# Designing a minibinder for the nickel metallochaperone HypA

The target is the hydrogenase maturation nickel metallochaperone HypA from Anaerolineae.

Target sequence: MQPIKARISQEINVAAVPTITVGTEFTVSLIKPVEGWSRCEGLPVYTVWNFEYELLERPRHQCTNSRCGAMFTLTEGDRCPVCTYPIKEVPRGNNNG

Starting binder sequence: GSYTYAYLDKNGNAVVVDDDDNELTIPVDDPDSISIIRASNGEWLLVVDRDGVKLYFRLPPLQ

The predicted pose of the binder on its target:
Amino acid sequence: MQPIKARISQEINVAAVPTITVGTEFTVSLIKPVEGWSRCEGLPVYTVWNFEYELLERPRHQCTNSRCGAMFTLTEGDRCPVCTYPIKEVPRGNNNG
Amino acid sequence: GSYTYAYLDKNGNAVVVDDDDNELTIPVDDPDSISIIRASNGEWLLVVDRDGVKLYFRLPPLQ
């Protein structure tokens, strides 16, 4: 999966790790909108809650299973890495009609 | 509620179980061991030990 650029929008204070400040840039690889968290890299934690960050890039793909809805960017394959359902492309806004 | 335990499934994923037996599956990469702690701010963490390094995964809040 290709990393997706993101930025912290709420301070994260977990005693086990250094404070993560607003504006810290990092990446997400797997966004779970139904469960409300994302797998991440570039922070002192490997998961982040979806309301704590803003995307700086859009994910290209989304799982078609409505109970999953996972979002990510695959470089190869046509199946969701979470539940193996087919994936769909996320449109680049309203340009493709 | 609380998270009660975690284990590695046959695919190498961490499965975290709460006190109502609900399961959460978190992809982890080749851990030596896993455990659950509660941080001082009340958050739950999955701790993955790999090569002498602790990797922290924040777990969703429970109701």

All structures and outcomes described here are computed predictions, not laboratory measurements.

## Step 1: W44Y and L55T

With W44Y and L55T, the interface is predicted to be far less stable than in the starting design, which remains the template, the best design so far. Binder Trp44, in strand 5, has no lasting contact with the target, while Leu55, in strand 6, rests against target Tyr46. The variant has no reliably modelled position on the target. Threonine may cover the Tyr46 ring poorly, or the smaller residue at 44 may disturb the binder's fold.

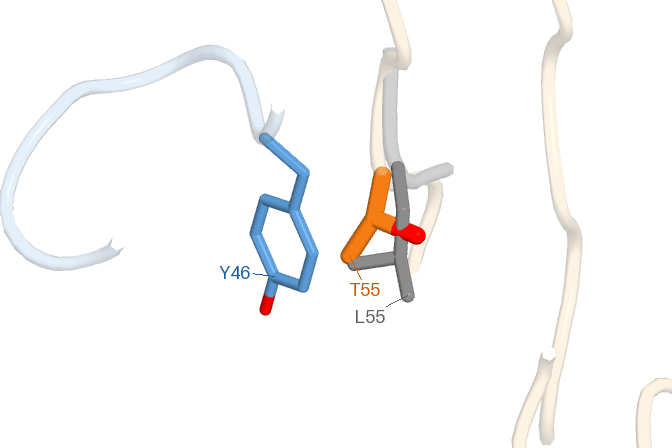
L55T beside target Tyr46, with the old side chain in gray, the new one in orange and the target in blue. Only one of the repeated predictions is pictured each time, with dashes for its possible hydrogen bonds; the discussion ignores those that don't recur across predictions.

## Step 2: L55I

Taken alone, L55I is predicted to reduce binding, and it is not kept. The template's contact between Leu55 and target Tyr46 gives way to an uncertain binding arrangement. Isoleucine matches leucine in size and hydrophobicity but branches at the beta carbon, next to the backbone. Shape therefore seems to matter at this position.

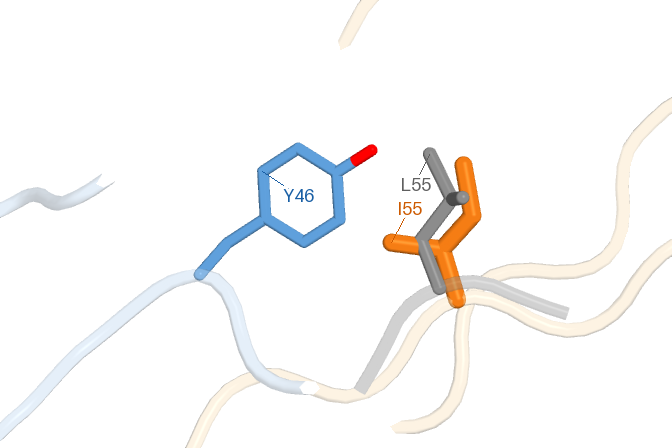
L55I beside target Tyr46.

## Step 3: G1S

G1S is a predicted improvement and becomes part of the template. Neither glycine nor serine at the binder's N-terminus makes a steady contact with the target, so the contacts do not explain the gain.

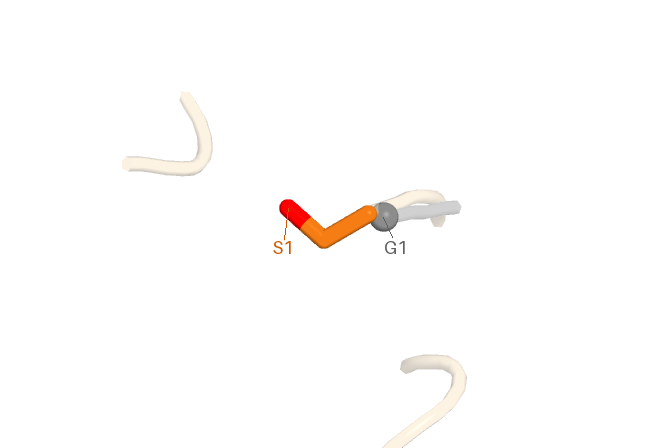
G1S, with no target residue near enough to show.

## Step 4: L55M and L59Y

The expected effect of L55M and L59Y on affinity is strongly detrimental, and both are discarded. In the template, Leu55 lies against target Tyr46, and Leu59, in the loop after strand 6, grazes target Trp49. The variant cannot be placed with confidence. Methionine is more flexible than leucine and tyrosine is bulkier, so either could upset the fit.

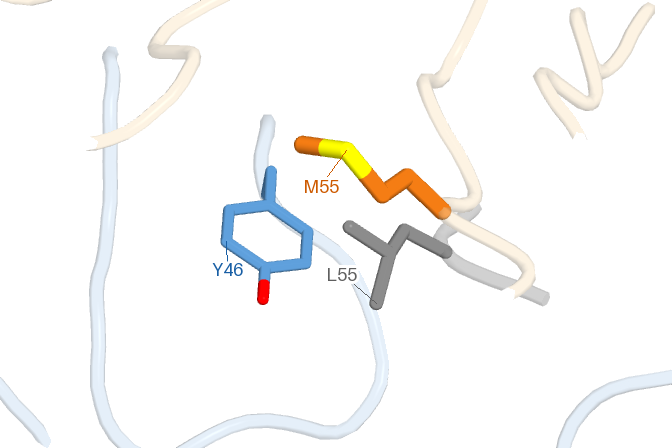
L55M beside target Tyr46.

## Step 5: E43V and F57E

For binding to the target, E43V with F57E is predicted to be very harmful, so the template stands. Binder Glu43, in strand 5, leans on target Trp49, while Phe57, in strand 6, sits against target Arg39, Tyr46 and Thr47. No dependable model of the complex emerges for the variant. Glutamate might pair with Arg39, but it gives up a broad aromatic surface, and valine has less reach than Glu43. Either loss could be responsible.

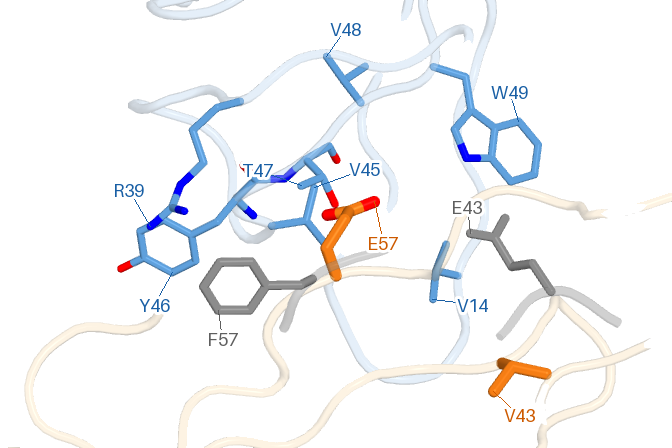
F57E and E43V superimposed on the template's pose, near target Arg39, Tyr46, Thr47 and Trp49.

## Step 6: F57R and L59Q

Compared with the template, the variant carrying F57R and L59Q is predicted to be a much weaker binder and is dropped. How it would dock is unresolved. Arginine replaces the Phe57 ring with a positive charge near target Arg39, and glutamine makes the light contact with target Trp49 more polar. Both charges have now fared badly at position 57. This suggests a preference for an uncharged ring, although each was accompanied by a second mutation.

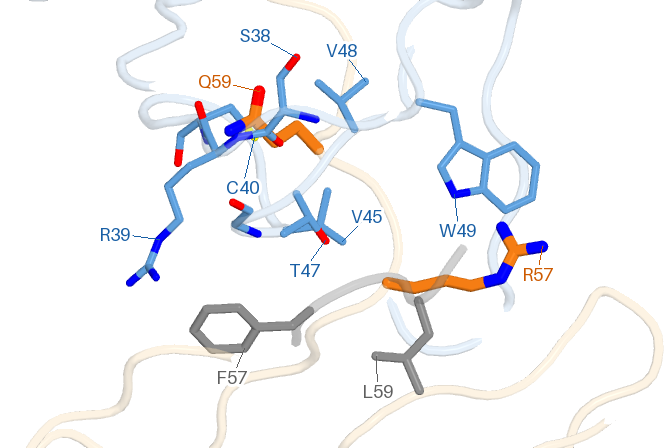
F57R and L59Q superimposed on the template's pose, near target Arg39, Tyr46, Thr47 and Trp49.

## Step 7: A39V and N41Y

After A39V and N41Y, the modelled interface is much less stable, and neither mutation is retained. Binder Ala39, in strand 4, brushes target Val14, whereas valine brushes target Ala15. In the adjoining binder loop, Asn41 hydrogen-bonds to the backbone of target Asn13, but Tyr41 finds no steady partner. Binder Glu43 also loses its contact with target Trp49. A short amide seems well suited to this exposed backbone, though the larger residue at 39 may share the blame.

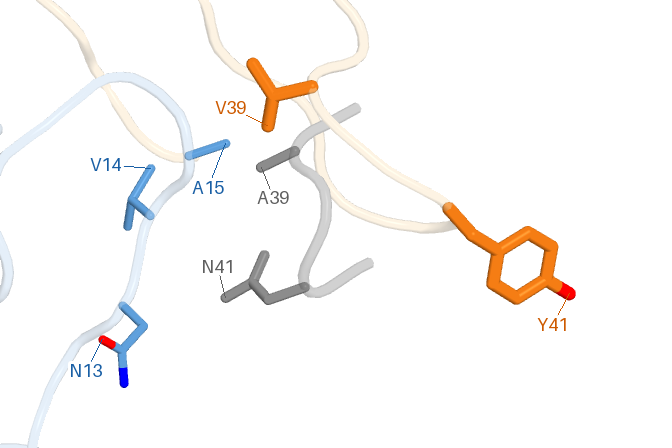
A39V and N41Y beside target Asn13, Val14 and Ala15.

## Step 8: I26L and Y56R

Together, I26L and Y56R are predicted to reduce binding sharply, leaving the template unchanged. Binder Ile26, in strand 3, packs against target Trp37. Binder Tyr56 covers target Ala16 and Val17, and its backbone hydrogen-bonds to that of target Tyr46. The variant has no trustworthy docked structure. Arginine could in principle keep the backbone bond, but its charge is a poor match for two small nonpolar residues. The altered branching at position 26 may also contribute.

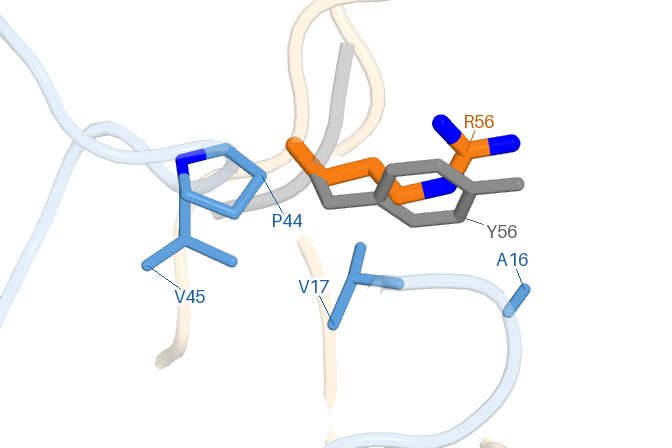
Y56R near target Ala16, Val17, Pro44 and Val45.

## Step 9: Y5E and N11D

The pair Y5E and N11D is a computed improvement, and both enter the template. Binder position 5 is in strand 1 and position 11 is in a loop, and neither engages the target steadily before or after. The mutations add negative charge, which could act on the binder's fold or at long range. The contacts offer no explanation, and neither mutation can be credited alone.

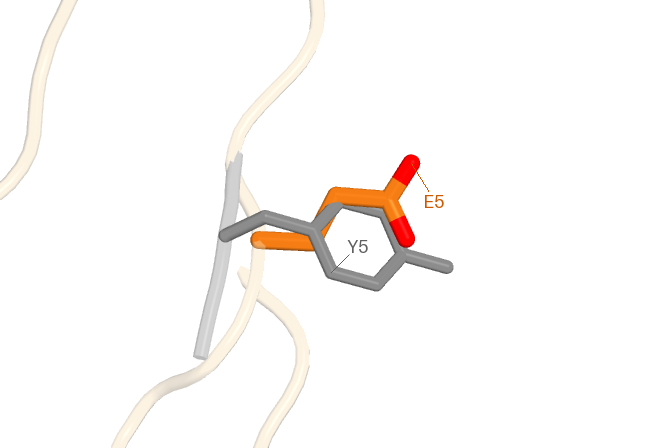
Y5E, with no target residue near enough to show.

## Step 10: E43I and R58F

The predicted effect of E43I and R58F on affinity is severely detrimental, and the pair is rejected. In the current template, binder Arg58 packs against target Ile12, Val45 and Trp49, forms a salt bridge with target Glu52, and hydrogen-bonds through its backbone to target Thr47. Binder Glu43 also rests on Trp49. The variant's placement is uncertain. Phenylalanine offers nonpolar surface but cannot form the salt bridge, a plausible cost that is not separable from the change at 43.

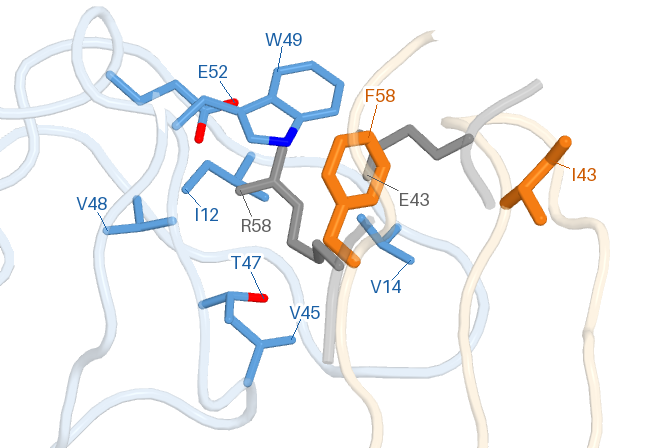
R58F and E43I superimposed on the template's pose, near target Ile12, Val45, Thr47, Trp49 and Glu52.

## Step 11: P27S and R58D

P27S with R58D is expected to do great harm to binding and is not carried forward. Binder Pro27, in strand 3, makes a backbone hydrogen bond to target Arg39, which serine could in principle preserve. Aspartate at 58 is too short to reproduce arginine's packing and would bring a like charge toward target Glu52. The variant yields no convincing bound model. Position 58 is the more obvious suspect, but it is not the only change.

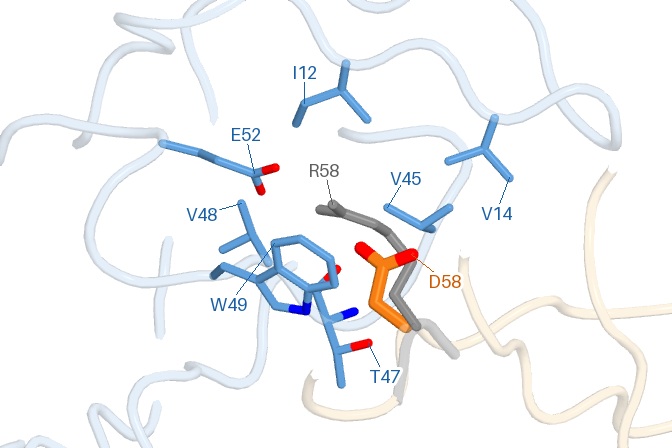
R58D superimposed on the template's pose, near target Ile12, Val45, Thr47, Trp49 and Glu52.

## Step 12: L55I and P60M

Against the template, the variant with L55I and P60M is predicted to be by far the weaker binder, and it is set aside. The template has Leu55 on target Tyr46 and Pro60, in the C-terminal loop, on target Trp37. The variant's binding mode is undefined. L55I was already unfavorable alone in step 2, so the added cost of exchanging a rigid proline for methionine is unclear.

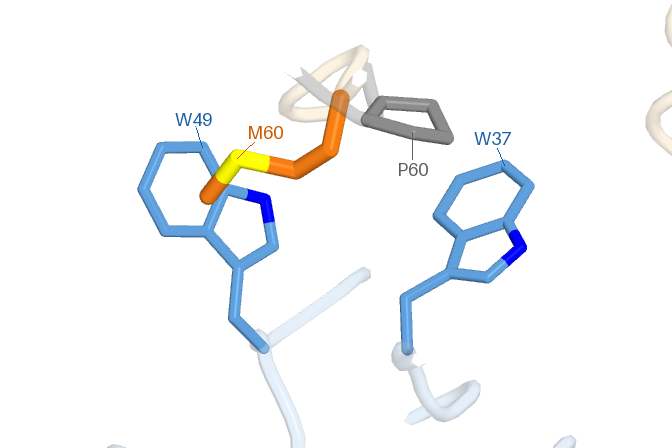
P60M superimposed on the template's pose, near target Trp37 and Trp49.

## Step 13: P60E

With P60E alone, the interface is predicted to be far less stable, and proline stays. The contact between Pro60 and target Trp37 is replaced by a complex that cannot be modelled reliably. Proline restricts the backbone, and its ring sits well on aromatic faces. Glutamate offers neither property and places a negative charge in the vicinity of target Glu35. This single mutation suggests that the proline matters in its own right.

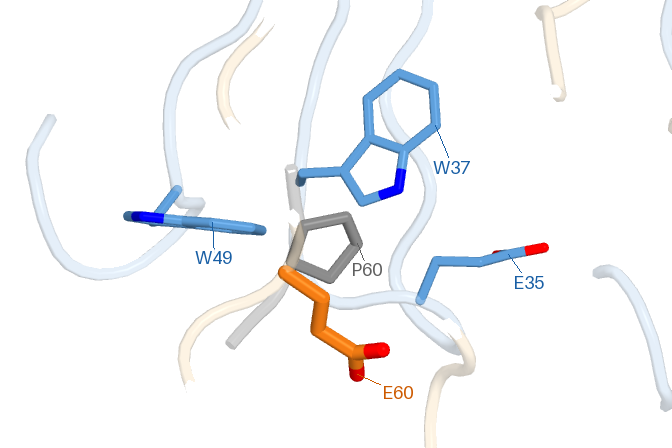
P60E near target Glu35, Trp37 and Trp49.

## Step 14: T25I

T25I is predicted to enhance binding and joins the template. This residue in binder strand 3 makes only glancing contact with target Lys32, whether it is threonine or isoleucine. The contacts therefore do not account for the gain. Isoleucine keeps the beta branching that suits a strand and may help support its neighbors Leu24 and Ile26, which meet target Trp37.

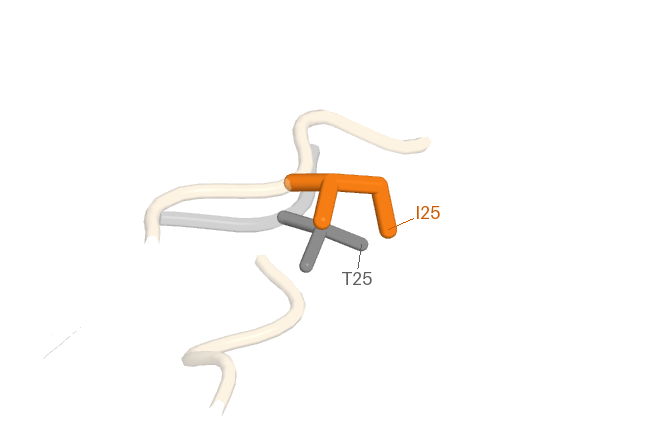
T25I, with no target residue near enough to show.

## Step 15: I37R and D49E

The combination of I37R and D49E is a predicted improvement, and both are adopted. In binder strand 4, Ile37 has no steady target contact, while the longer Arg37 just reaches target Ala16. Binder position 49, in strand 5, has no lasting contact as either aspartate or glutamate. Elsewhere, binder Glu43 gains packing against target Val14. A small adjustment in how the binder sits may underlie the benefit, which cannot be assigned to one mutation.

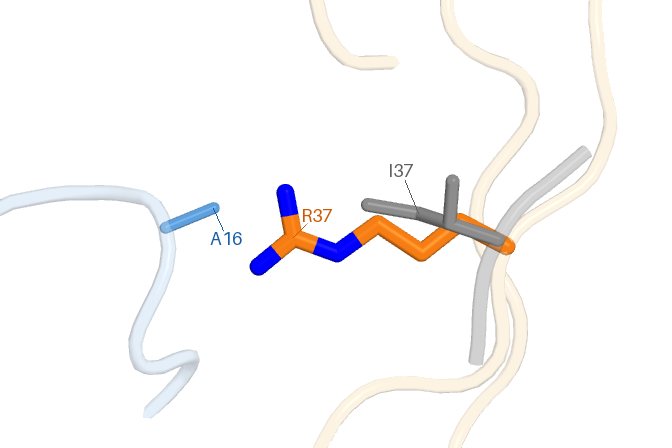
I37R beside target Ala16.

## Step 16: R58K

The expected effect of R58K on affinity is strongly detrimental, so arginine is retained. Arg58 lies against target Ile12, Val45 and Trp49 while bonding to target Thr47 and Glu52, but the lysine variant has no well-defined docking. Since lysine keeps the positive charge, charge alone appears insufficient. Arginine's longer reach and flat guanidinium group probably allow it to pack and form the salt bridge at once. That reading also fits the results with phenylalanine and aspartate.

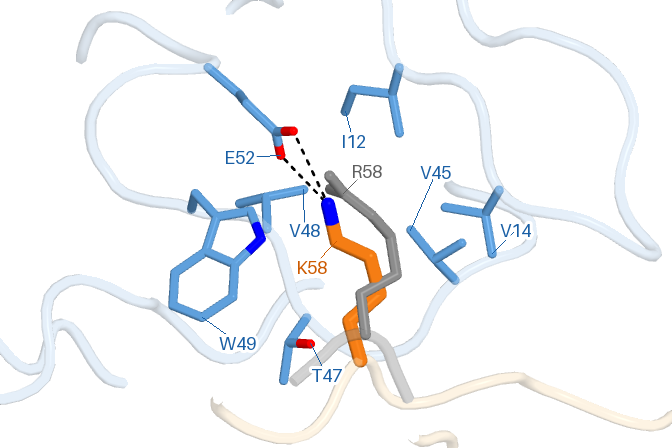
R58K near target Ile12, Val45, Thr47, Trp49 and Glu52.

## Step 17: L24R and L59V

For binding, L24R with L59V is computed to be very harmful, and the template keeps both leucines. Binder Leu24 packs on target Trp37, whereas Arg24 only skims target Glu35. In this template, Leu59 also packs on Trp37 and makes a backbone hydrogen bond to target Trp49, but Val59 keeps just a faint contact with Trp49.

The changes spread further: binder Glu43 loses target Val14 and Trp49, and binder Arg58 shifts from target Ile12 to Val14. Stripping nonpolar cover from Trp37 at both positions plausibly unsettles the wider interface.

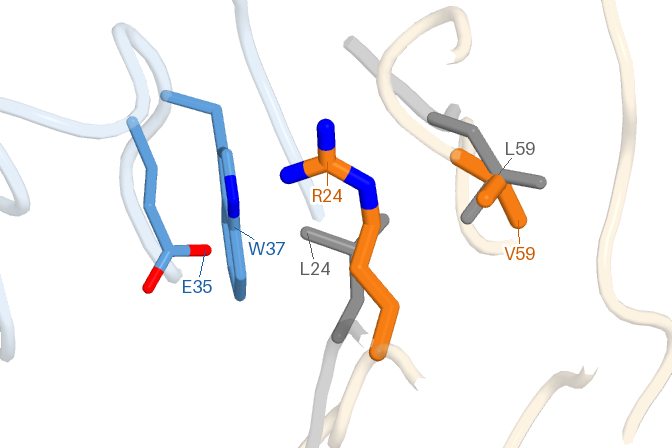
L24R and L59V near target Glu35 and Trp37.

## Step 18: P27D and L55Q

The variant with P27D and L55Q is predicted to bind about as well as the template, which stays in place. Binder Asp27 preserves the backbone hydrogen bond to target Arg39, so that bond does not require proline. Gln55 still packs against target Tyr46 and adds a hydrogen bond to it. Position 55 can apparently accept a polar residue that, like leucine, is unbranched at the beta carbon, although the two mutations might offset each other.

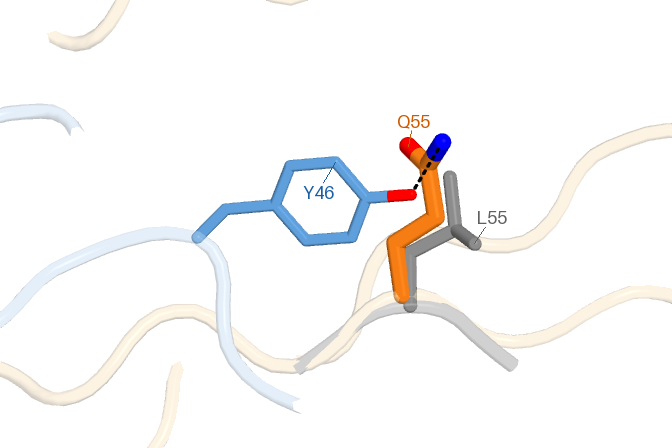
L55Q beside target Tyr46.

## Step 19: T4I and L55T

After T4I and L55T, the modelled interface is much less stable, and both are discarded. Binder position 4, in strand 1, has no steady target contact with either residue. Thr55 still packs on target Tyr46, as leucine does, so no lost contact explains the result. Every variant with threonine or isoleucine at 55 has fared worse, which suggests that beta branching fits poorly there. An effect of T4I cannot be excluded.

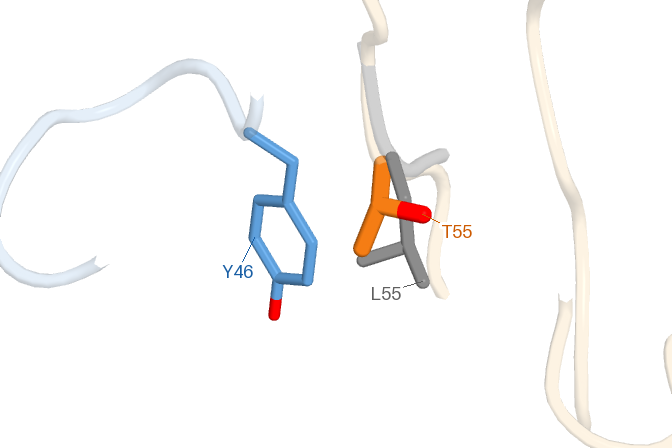
L55T beside target Tyr46.

## The final design

The best design is the template from step 15, which carries G1S, Y5E, N11D, T25I, I37R and D49E. It has a confidently modelled interface and is predicted to bind far better than the starting design.

Final binder sequence: SSYTEAYLDKDGNAVVVDDDDNELIIPVDDPDSISIRRASNGEWLLVVERDGVKLYFRLPPLQ

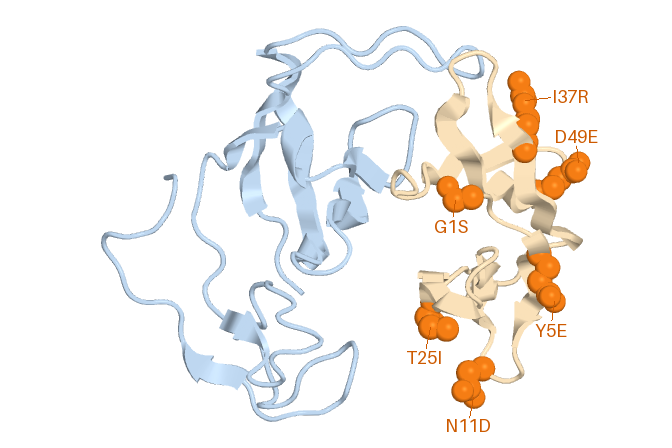
The final complex, with the target in pale blue, the binder in pale orange and the side chains that differ from the start as orange spheres.

## What the target wants from a binder

The predictions favor keeping binder strand 6 and the loop after it intact. Tyr56 pairs its backbone with target Tyr46 and covers target Ala16 and Val17, while Phe57 lies against target Tyr46 and Thr47. Uncharged aromatic rings appear to suit both positions. Position 58 favors arginine specifically, for packing on target Ile12, Val45 and Trp49 together with a salt bridge to Glu52. Position 55 favors leucine against Tyr46, with glutamine a possible alternative.

The target's tryptophans call for nonpolar cover. Binder Leu24, Ile26, Leu59 and Pro60 meet Trp37, while binder Glu43 and Pro61 rest on Trp49. Along the target's nearby loop, binder Glu43 and Leu45 contact Val14, and the short amide of binder Asn41 bonds to the backbone of Asn13.

Single mutations argue most clearly against lysine at 58, glutamate at 60 and isoleucine at 55. Paired mutations also caution against charges at 24, 56 and 57, tyrosine at 41, threonine at 55 and replacing Glu43 or Leu59. All the predicted gains come from positions with little or no target contact, so the models favor preserving the central contacts and varying the residues outside them.